The target was N-alpha-acetyltransferase 40 from Peronosporaceae, possibly a single domain of the full protein. Its site combined the edge of a β-sheet with a neighbouring helix rich in hydrophobic side chains. The structures and binding effects described here all came from computation, not measurement.

Target sequence: MEISYQASNWGYDSRAKREELFADEARYLLVYDESIQALHPLKPLVGFVHFRFLDDDGALVLYLYEIQLAAKVQRQGLGKFLMILLLLVAKKHGMELMVLTVFKRNAGAMRFYTERMGFKIDETSPSACRDDSQDYEILSKSIAKKK

Starting minibinder: EEEEEEEFGDIPFSLEFLGSPELARDLEEIYRSAADDDYEDDDEKALARVLRRNGSSSFVVRRRR

A model of the two together, with the target as the first chain:
């Protein structure tokens, strides 16, 4: 099955990098509290992000599966910091969208994503498909393509 | 929870990507982005400013080991 591969030798390096990014594996960004002078293995974990790079029907997306912050760090702007960092990472890797799913009952997160981070209800969200019975929304934010 | 704008606090954090050396390198480049010229988006400039302000001593204190 190497015919399509051999026919386009151009971006072989790009292809290998693309395969690495889209490998079917979860990616984690871990956040540690450095205010305590503890050894590295003893640093408190105060947050994490679970995300993946997906080729969703031709669209290149960073899908945010989960973001968790300990209560003691939630009012420090860390959430916005992590989201912007992920947007920058996605931009460096040519992603077109950042996508997430959020429960409608989580009013704080909904406001955070839509009002502070500029996410919008994605066109694939149930509510955008005239199905208001679901308890979640799919939100997305377009990533500015720049060099 | 709505106090998250622009208040990237003084709590020192360190970050670690798992799973990909490319992402770890991306993080390192973002921390070292001394050339603000590469960041034209407002969100990118805001992040770079926070990294330089908070991390000039504490946030980026995790100098490469």
């Amino acid at each position: 099955m190497e015919i399509s591969y051999q026919a386009s030798n151009w971006g072989y390096d790009s292809r290998a990098k693309r395969e690495e990014l889209f490998a079917d594996e979860a990616r984690y960004l871990l956040v540690y509290d450095e205010s305590i002078q503890a050894l590295h293995p003893l640093k408190p974990l105060v947050g994490f992000v679970h995300f993946r790079f997906l080729d969703d029907d031709g669209a290149l997306v960073l899908y945010l599966y989960e973001i968790q912050l300990a209560a003691k760090v939630q009012r420090q702007g860390l959430g916005k910091f992590l989201m912007i960092l992920l947007l920058l990472v996605a931009k460096k890797h040519g992603m077109e969208l950042m996508v997430l799913t959020v429960f409608k009952r989580n009013a704080g997160a909904m406001r955070f994503y839509t009002e502070r981070m500029g996410f919008k209800i994605d066109e694939t969200s149930p509510s955008a498909c005239r199905d208001d019975s679901q308890d979640y929304e799919i939100l997305s934010k377009s990533i500015a393509k720049k060099k | 929870e709505e106090e998250e704008e622009e208040e990237f606090g003084d709590i020192p954090f360190s970050l670690e990507f798992l799973g990909s050396p490319e992402l770890a390198r991306d993080l390192e480049e973002i921390y070292r982005s001394a050339a603000d010229d590469d960041y034209e988006d407002d969100d990118e400039k805001a992040l770079a400013r926070v990294l330089r302000r908070n991390g000039s001593s504490s946030f980026v204190v995790r100098r490469r080991r």

In the starting model, the binder's first strand paired with the target backbone from Tyr28 to Glu34, while two binder helices lay against the target helix bearing Phe81, Leu85 and Leu88. Each round made one or more replacements in the incumbent, the best design up to that point.

## Round 1

F13Q changed a strand residue touching target Val31, Val46, Val73 and Leu78, while L27A shortened a helix residue against target Leu85. The pair was predicted to boost binding and became the incumbent. Gln13 kept only Val31, and Ala27 still reached Leu85. The pose shifted, giving binder Glu22 and Asp41 salt bridges to target Lys17 and Lys91. Better seating may have outweighed the lost packing.

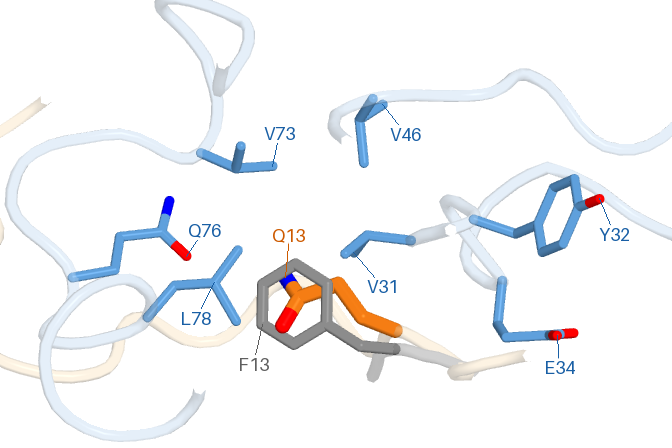
F13Q near target Val31, Val46, Val73 and Leu78, with the old side chain gray, the new one orange and target residues blue. The close-ups each come from a single predicted structure, whose polar contacts are dashed; only those that persist from model to model count as bonds in the text.

## Round 2

L23F enlarged a leucine nestled against target Phe51, Phe53 and His93, and D41S removed the salt bridge to target Lys91. Together they were predicted to diminish binding sharply. No reliable pose emerged; crowding, the lost charge or both could have been responsible.

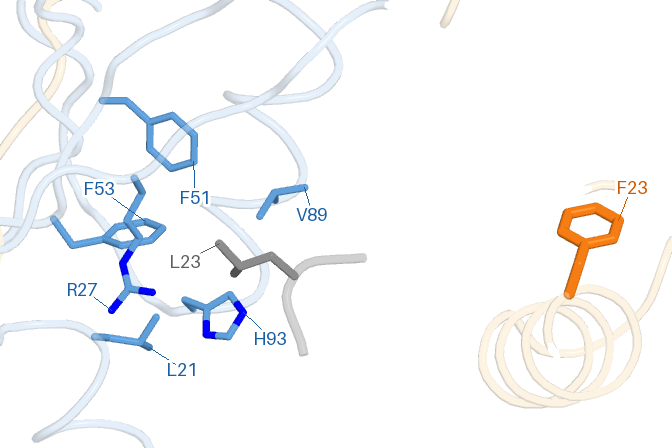
L23F beside target Phe51, Phe53 and His93.

## Round 3

Q13D, L18N, L23M and E29R altered residues that touched, respectively, target Val31, Tyr28 and Leu30, the Phe51 patch, and Lys92. A large drop in binding was predicted. The complex could not be modelled confidently. Polar groups on hydrophobic surfaces and an arginine facing lysine were all plausible liabilities.

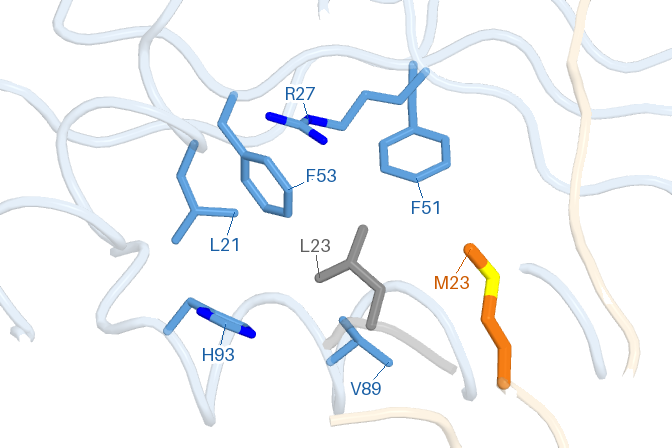
L23M near target Phe51, Phe53 and Val89.

## Round 4

E4N and P12Y changed loop residues touching target Phe112 and Glu34, respectively. They came with F17T, at a ring against target Leu29, Phe51 and Leu86, and D43L, at a partner of target Lys91. The set was predicted to diminish binding greatly. With placement uncertain, the missing ring and charge were only suspects.

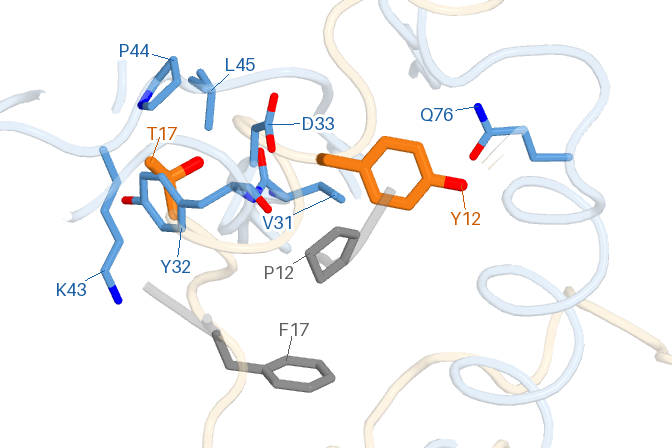
P12Y and F17T, with target Val31, Tyr32 and Asp33.

## Round 5

Binder Glu16 paired with the backbone of target Leu30 and hydrogen-bonded to target Tyr32. Its replacement, E16L, was predicted to diminish binding. The model gave no dependable pose, but leucine cannot form side-chain hydrogen bonds, so the link to Tyr32 may have mattered.

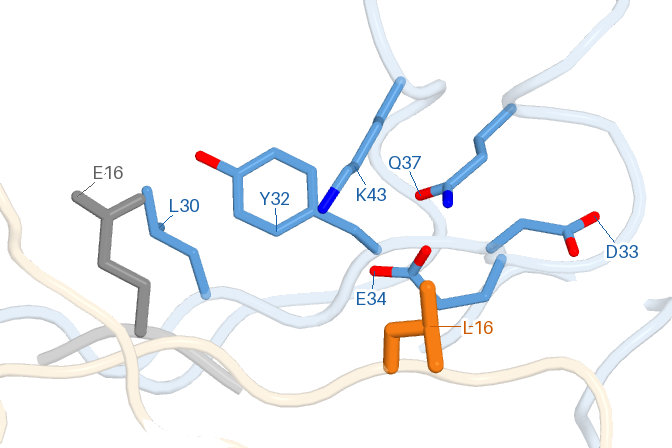
E16L beside target Leu30 and Tyr32.

## Round 6

S20E lengthened a loop serine that hydrogen-bonded to target Arg27. Predicted binding fell steeply, and the binder's position became uncertain. Although glutamate complements arginine in charge, this loop leading into the first helix may have needed serine's short reach.

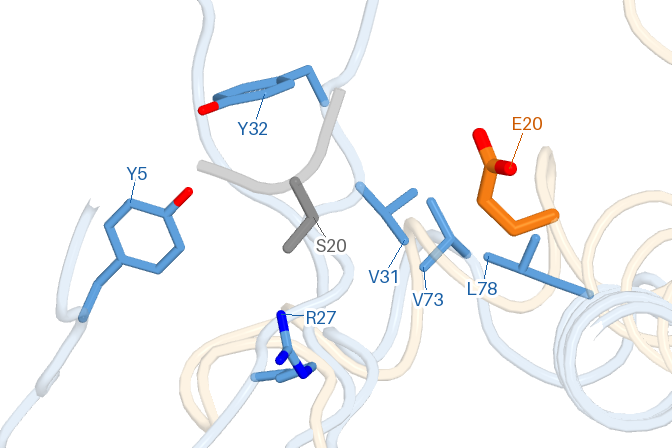
S20E with target Arg27.

## Round 7

E22Y replaced a glutamate that formed a salt bridge with target Lys17 and touched target His93. It was predicted to diminish binding severely. No trustworthy arrangement was found, suggesting that a bulky neutral ring could not substitute for the acid.

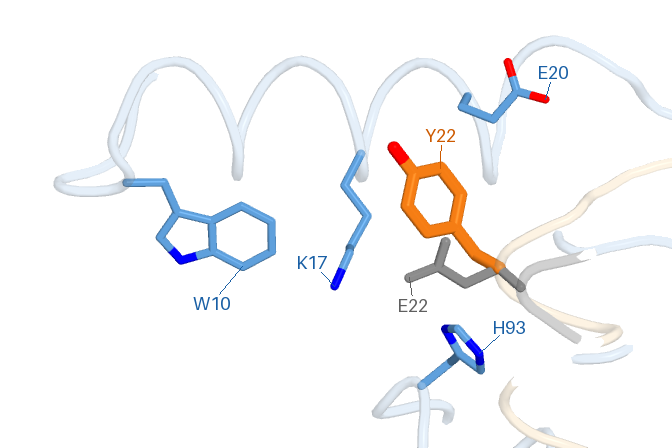
E22Y near target Lys17 and His93.

## Round 8

Binder Asp43 lay against target Leu87 and Leu88 and paired with target Lys91. D43I was predicted to diminish binding substantially, leaving no credible pose. Despite the nearby leucines, charge seemed more useful here than hydrophobicity, consistent with the variant carrying leucine in round 4.

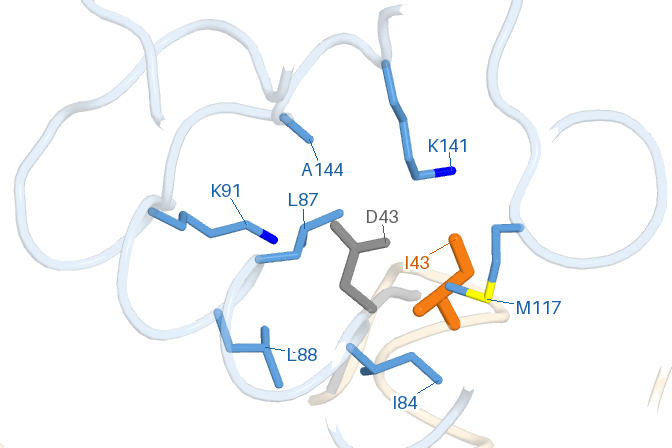
D43I near target Leu87, Leu88 and Lys91.

## Round 9

E6H changed a residue that only grazed target Arg116, and I30L reshaped one lodged among target Leu85, Leu88, Val89 and Lys92. The computed outcome was far weaker binding, without a well-defined complex. Altered branching at the more embedded position was the likelier cause, though it was not tested alone.

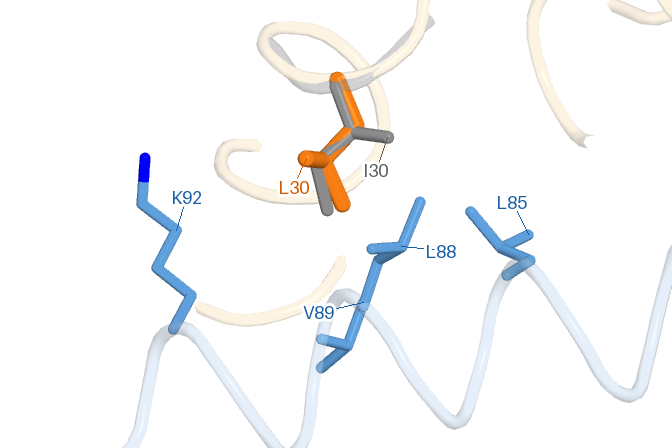
I30L among target Leu85, Leu88, Val89 and Lys92.

## Round 10

E40D shortened a loop residue in marginal contact with target Lys147. It was predicted to leave binding essentially unchanged, and the incumbent stayed. Asp40 had no persistent partner, and binder Ile30 lost touch with target Lys92. Retaining the charge at a peripheral position probably limited the effect.

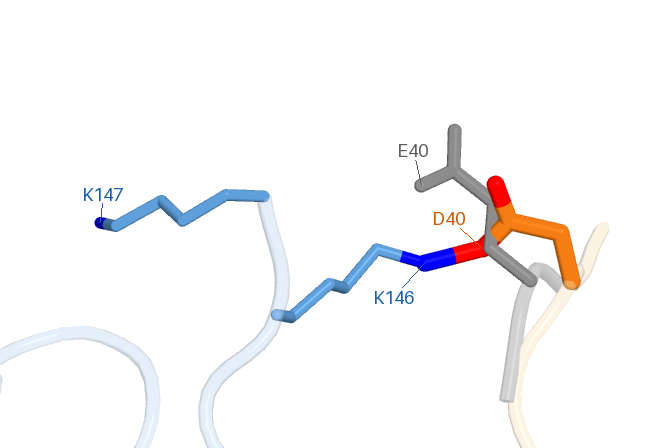
E40D near target Lys146 and Lys147.

## Round 11

L15R replaced a leucine against target Val31, Phe81 and Leu82. It came with E6Q, E16Q and E29K, at glutamates that respectively brushed target Arg116, hydrogen-bonded to Tyr32 and paired with Lys92. The combination was predicted to diminish binding heavily. Docking was unresolved; a buried arginine and repulsion between lysines were possible causes.

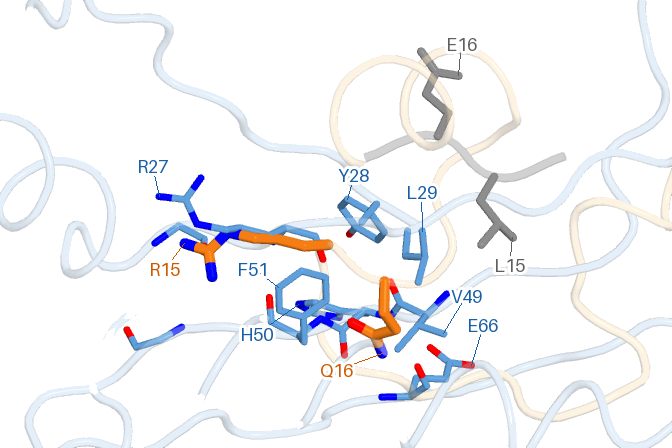
L15R and E16Q, with target Arg27, Tyr28, Leu29 and Phe51.

## Round 12

E44P put proline early in the second helix, where glutamate had touched target Leu88. Weaker binding was predicted. Pro44 made no lasting contact, the pose moved, and binder Ile30, Asp43 and Phe59 lost contacts with target Lys92, Leu87 and Phe81, respectively. Proline's rigid backbone may have repositioned the helix.

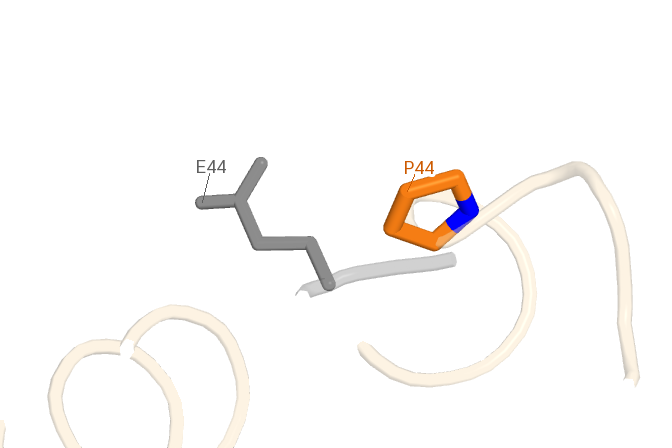
E44P, with the old binder superimposed on the new pose.

## Round 13

V50I added one carbon to a helix residue touching target Lys80 and Phe81. This was predicted to boost binding, and the variant became the incumbent. Ile50 touched only Phe81, while binder Glu22 switched from target Lys17 to Arg27. A snugger fit on the ring was plausible, but the contacts alone did not explain the gain.

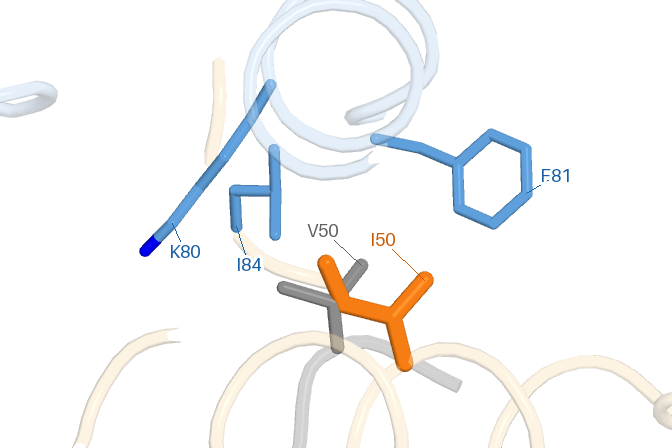
V50I beside target Lys80, Phe81 and Ile84.

## Round 14

E16F removed the side chain bonded to target Tyr32, and Y31R replaced a ring against target Phe81. E3D changed a residue skimming target Arg75 and Arg116, and R62E reversed a charge near target Lys43. The four were predicted to diminish binding. In a shifted pose, Phe16 touched Tyr32 and Glu34, but the other three had no stable partners. Backbone pairing with target Leu30 and Glu34 disappeared, suggesting a disturbed strand.

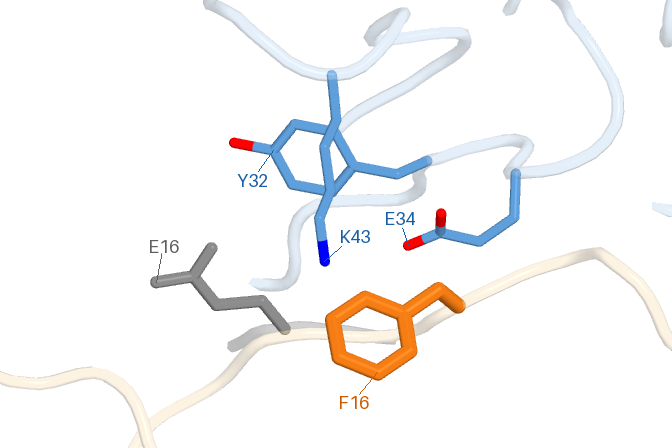
E16F near target Tyr32 and Glu34, with the old binder superimposed on the new pose.

## Round 15

I30F enlarged the residue among target Leu85, Leu88, Val89 and Lys92, while E40D shortened a glutamate now paired with target Lys91. Binding was predicted to be much weaker, with no convincing pose. The earlier tolerance of E40D pointed toward crowding by phenylalanine, although Glu40 had since gained a salt bridge.

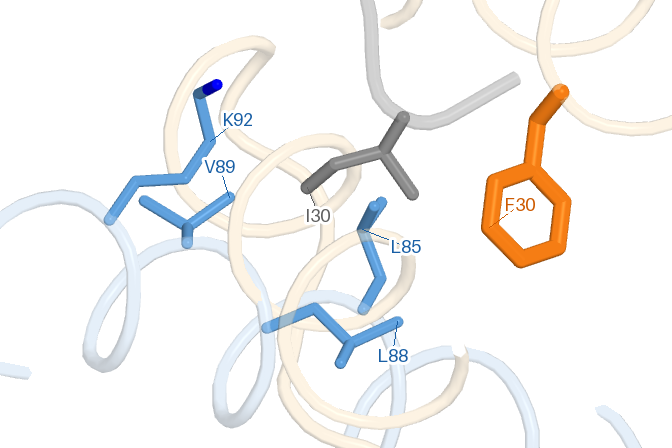
I30F among target Leu85, Leu88, Val89 and Lys92.

## Round 16

E5Y removed a salt bridge to target Arg116, and D26R replaced an aspartate that touched target Lys92 and hydrogen-bonded to target His93. They were predicted to diminish binding drastically. The binder could not be placed reliably, perhaps because both acids had suited their basic surroundings.

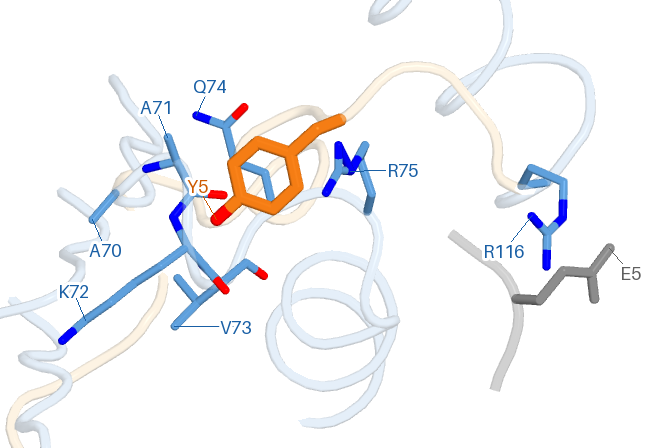
E5Y near target Arg75 and Arg116.

## Round 17

Q13F restored phenylalanine where glutamine touched only target Val31, and P12K changed the proline beside target Glu34 and Ser35. E3D revisited the faint contact with target Arg75 and Arg116, and N54R altered a residue with no consistent partner. The set was predicted to boost binding greatly and became the incumbent.

Phe13 packed against target Val31, Val46, Val73, Gln76 and Leu78, and Lys12 preserved backbone pairing with Glu34. Asp3 made a backbone hydrogen bond with Arg116, and Arg54 bonded to the backbone of Gln76. The refilled pocket and added bonds could each have helped. The result also hinted that the gain in round 1 owed more to Ala27 than to Gln13.

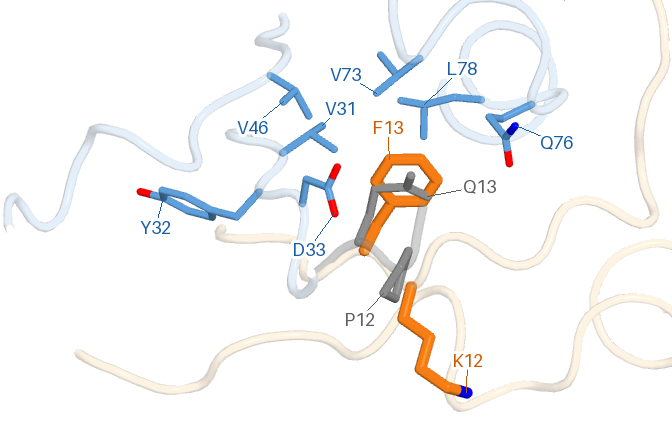
Q13F and P12K, with target Val31, Val46, Val73, Gln76 and Leu78.

## Round 18

E16I replaced the glutamate bonded to target Leu30 and Tyr32, and D41V replaced an aspartate contacting target Lys91 and Ala144. The prediction was diminished binding. Ile16 kept the backbone pairing but merely packed on Tyr32, while Val41 retained only Ala144. Binder Glu40 picked up Lys91 as Glu44 released it, apparently without offsetting the polar losses.

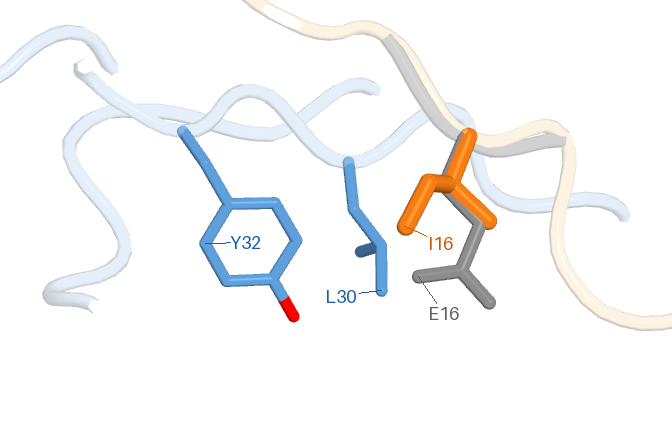
E16I beside target Leu30 and Tyr32.

## Round 19

I11V trimmed a residue against target Gln76, and S14A removed a hydroxyl bonded to target Glu34. These replacements were predicted to diminish binding. Val11 still reached Gln76 and Ala14 kept its backbone pairing with target Tyr32, but the hydrogen bond to Glu34 was gone. That loss, or binder Phe13 parting from Gln76, may have accounted for the decline.

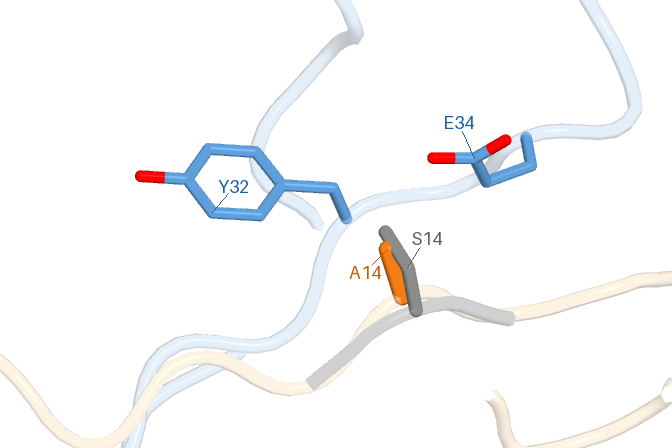
S14A beside target Tyr32 and Glu34.

## What the predictions favored

The best design came from round 17. It carried E3D, P12K, L27A, V50I and N54R, with the original Phe13 restored, and was predicted to bind far better than the start through a confidently modelled interface.

Final minibinder: EEDEEEEFGDIKFSLEFLGSPELARDAEEIYRSAADDDYEDDDEKALARILRRRGSSSFVVRRRR

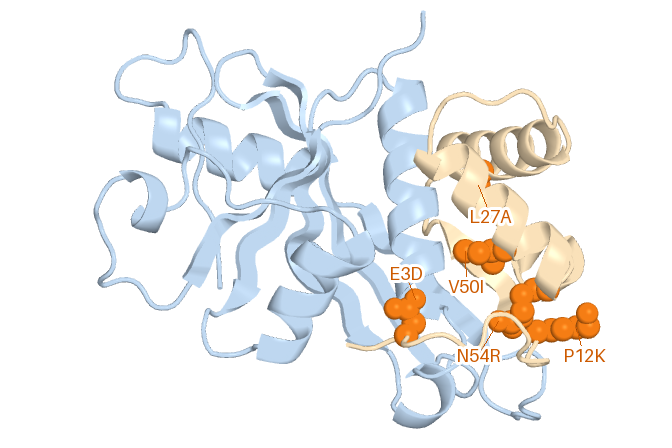
The final complex, with the target pale blue, the binder pale orange and side chains differing from the start as orange spheres.

The predictions favored a binder strand paired with target Tyr28 to Glu34, with hydrophobic Phe13, Leu15, Phe17 and Leu18 covering the sheet and its pockets. Binder Ser14, Glu16 and Ser20 supplied hydrogen bonds to target Glu34, Tyr32 and Arg27, respectively.

In the binder's helices, the models favored closely fitted aliphatic side chains: Leu23 against target Phe51 and Phe53, small Ala27 against Leu85, Ile30 between Leu88 and Val89, and Ile50 on Phe81. Around this core, they favored acids at binder positions 22, 26, 29, 41, 43 and 44, facing target Arg27, Lys91, Lys92, His93 and Lys141.

The predictions argued against replacing Glu16, Glu22 or Asp43 with hydrophobic residues, lengthening Ser20, or putting proline at binder position 44. Less certainly, because those replacements came in groups, they also disfavored reshaping Leu23 or Ile30, introducing polar groups into the hydrophobic core, and placing positive charges opposite target Lys92.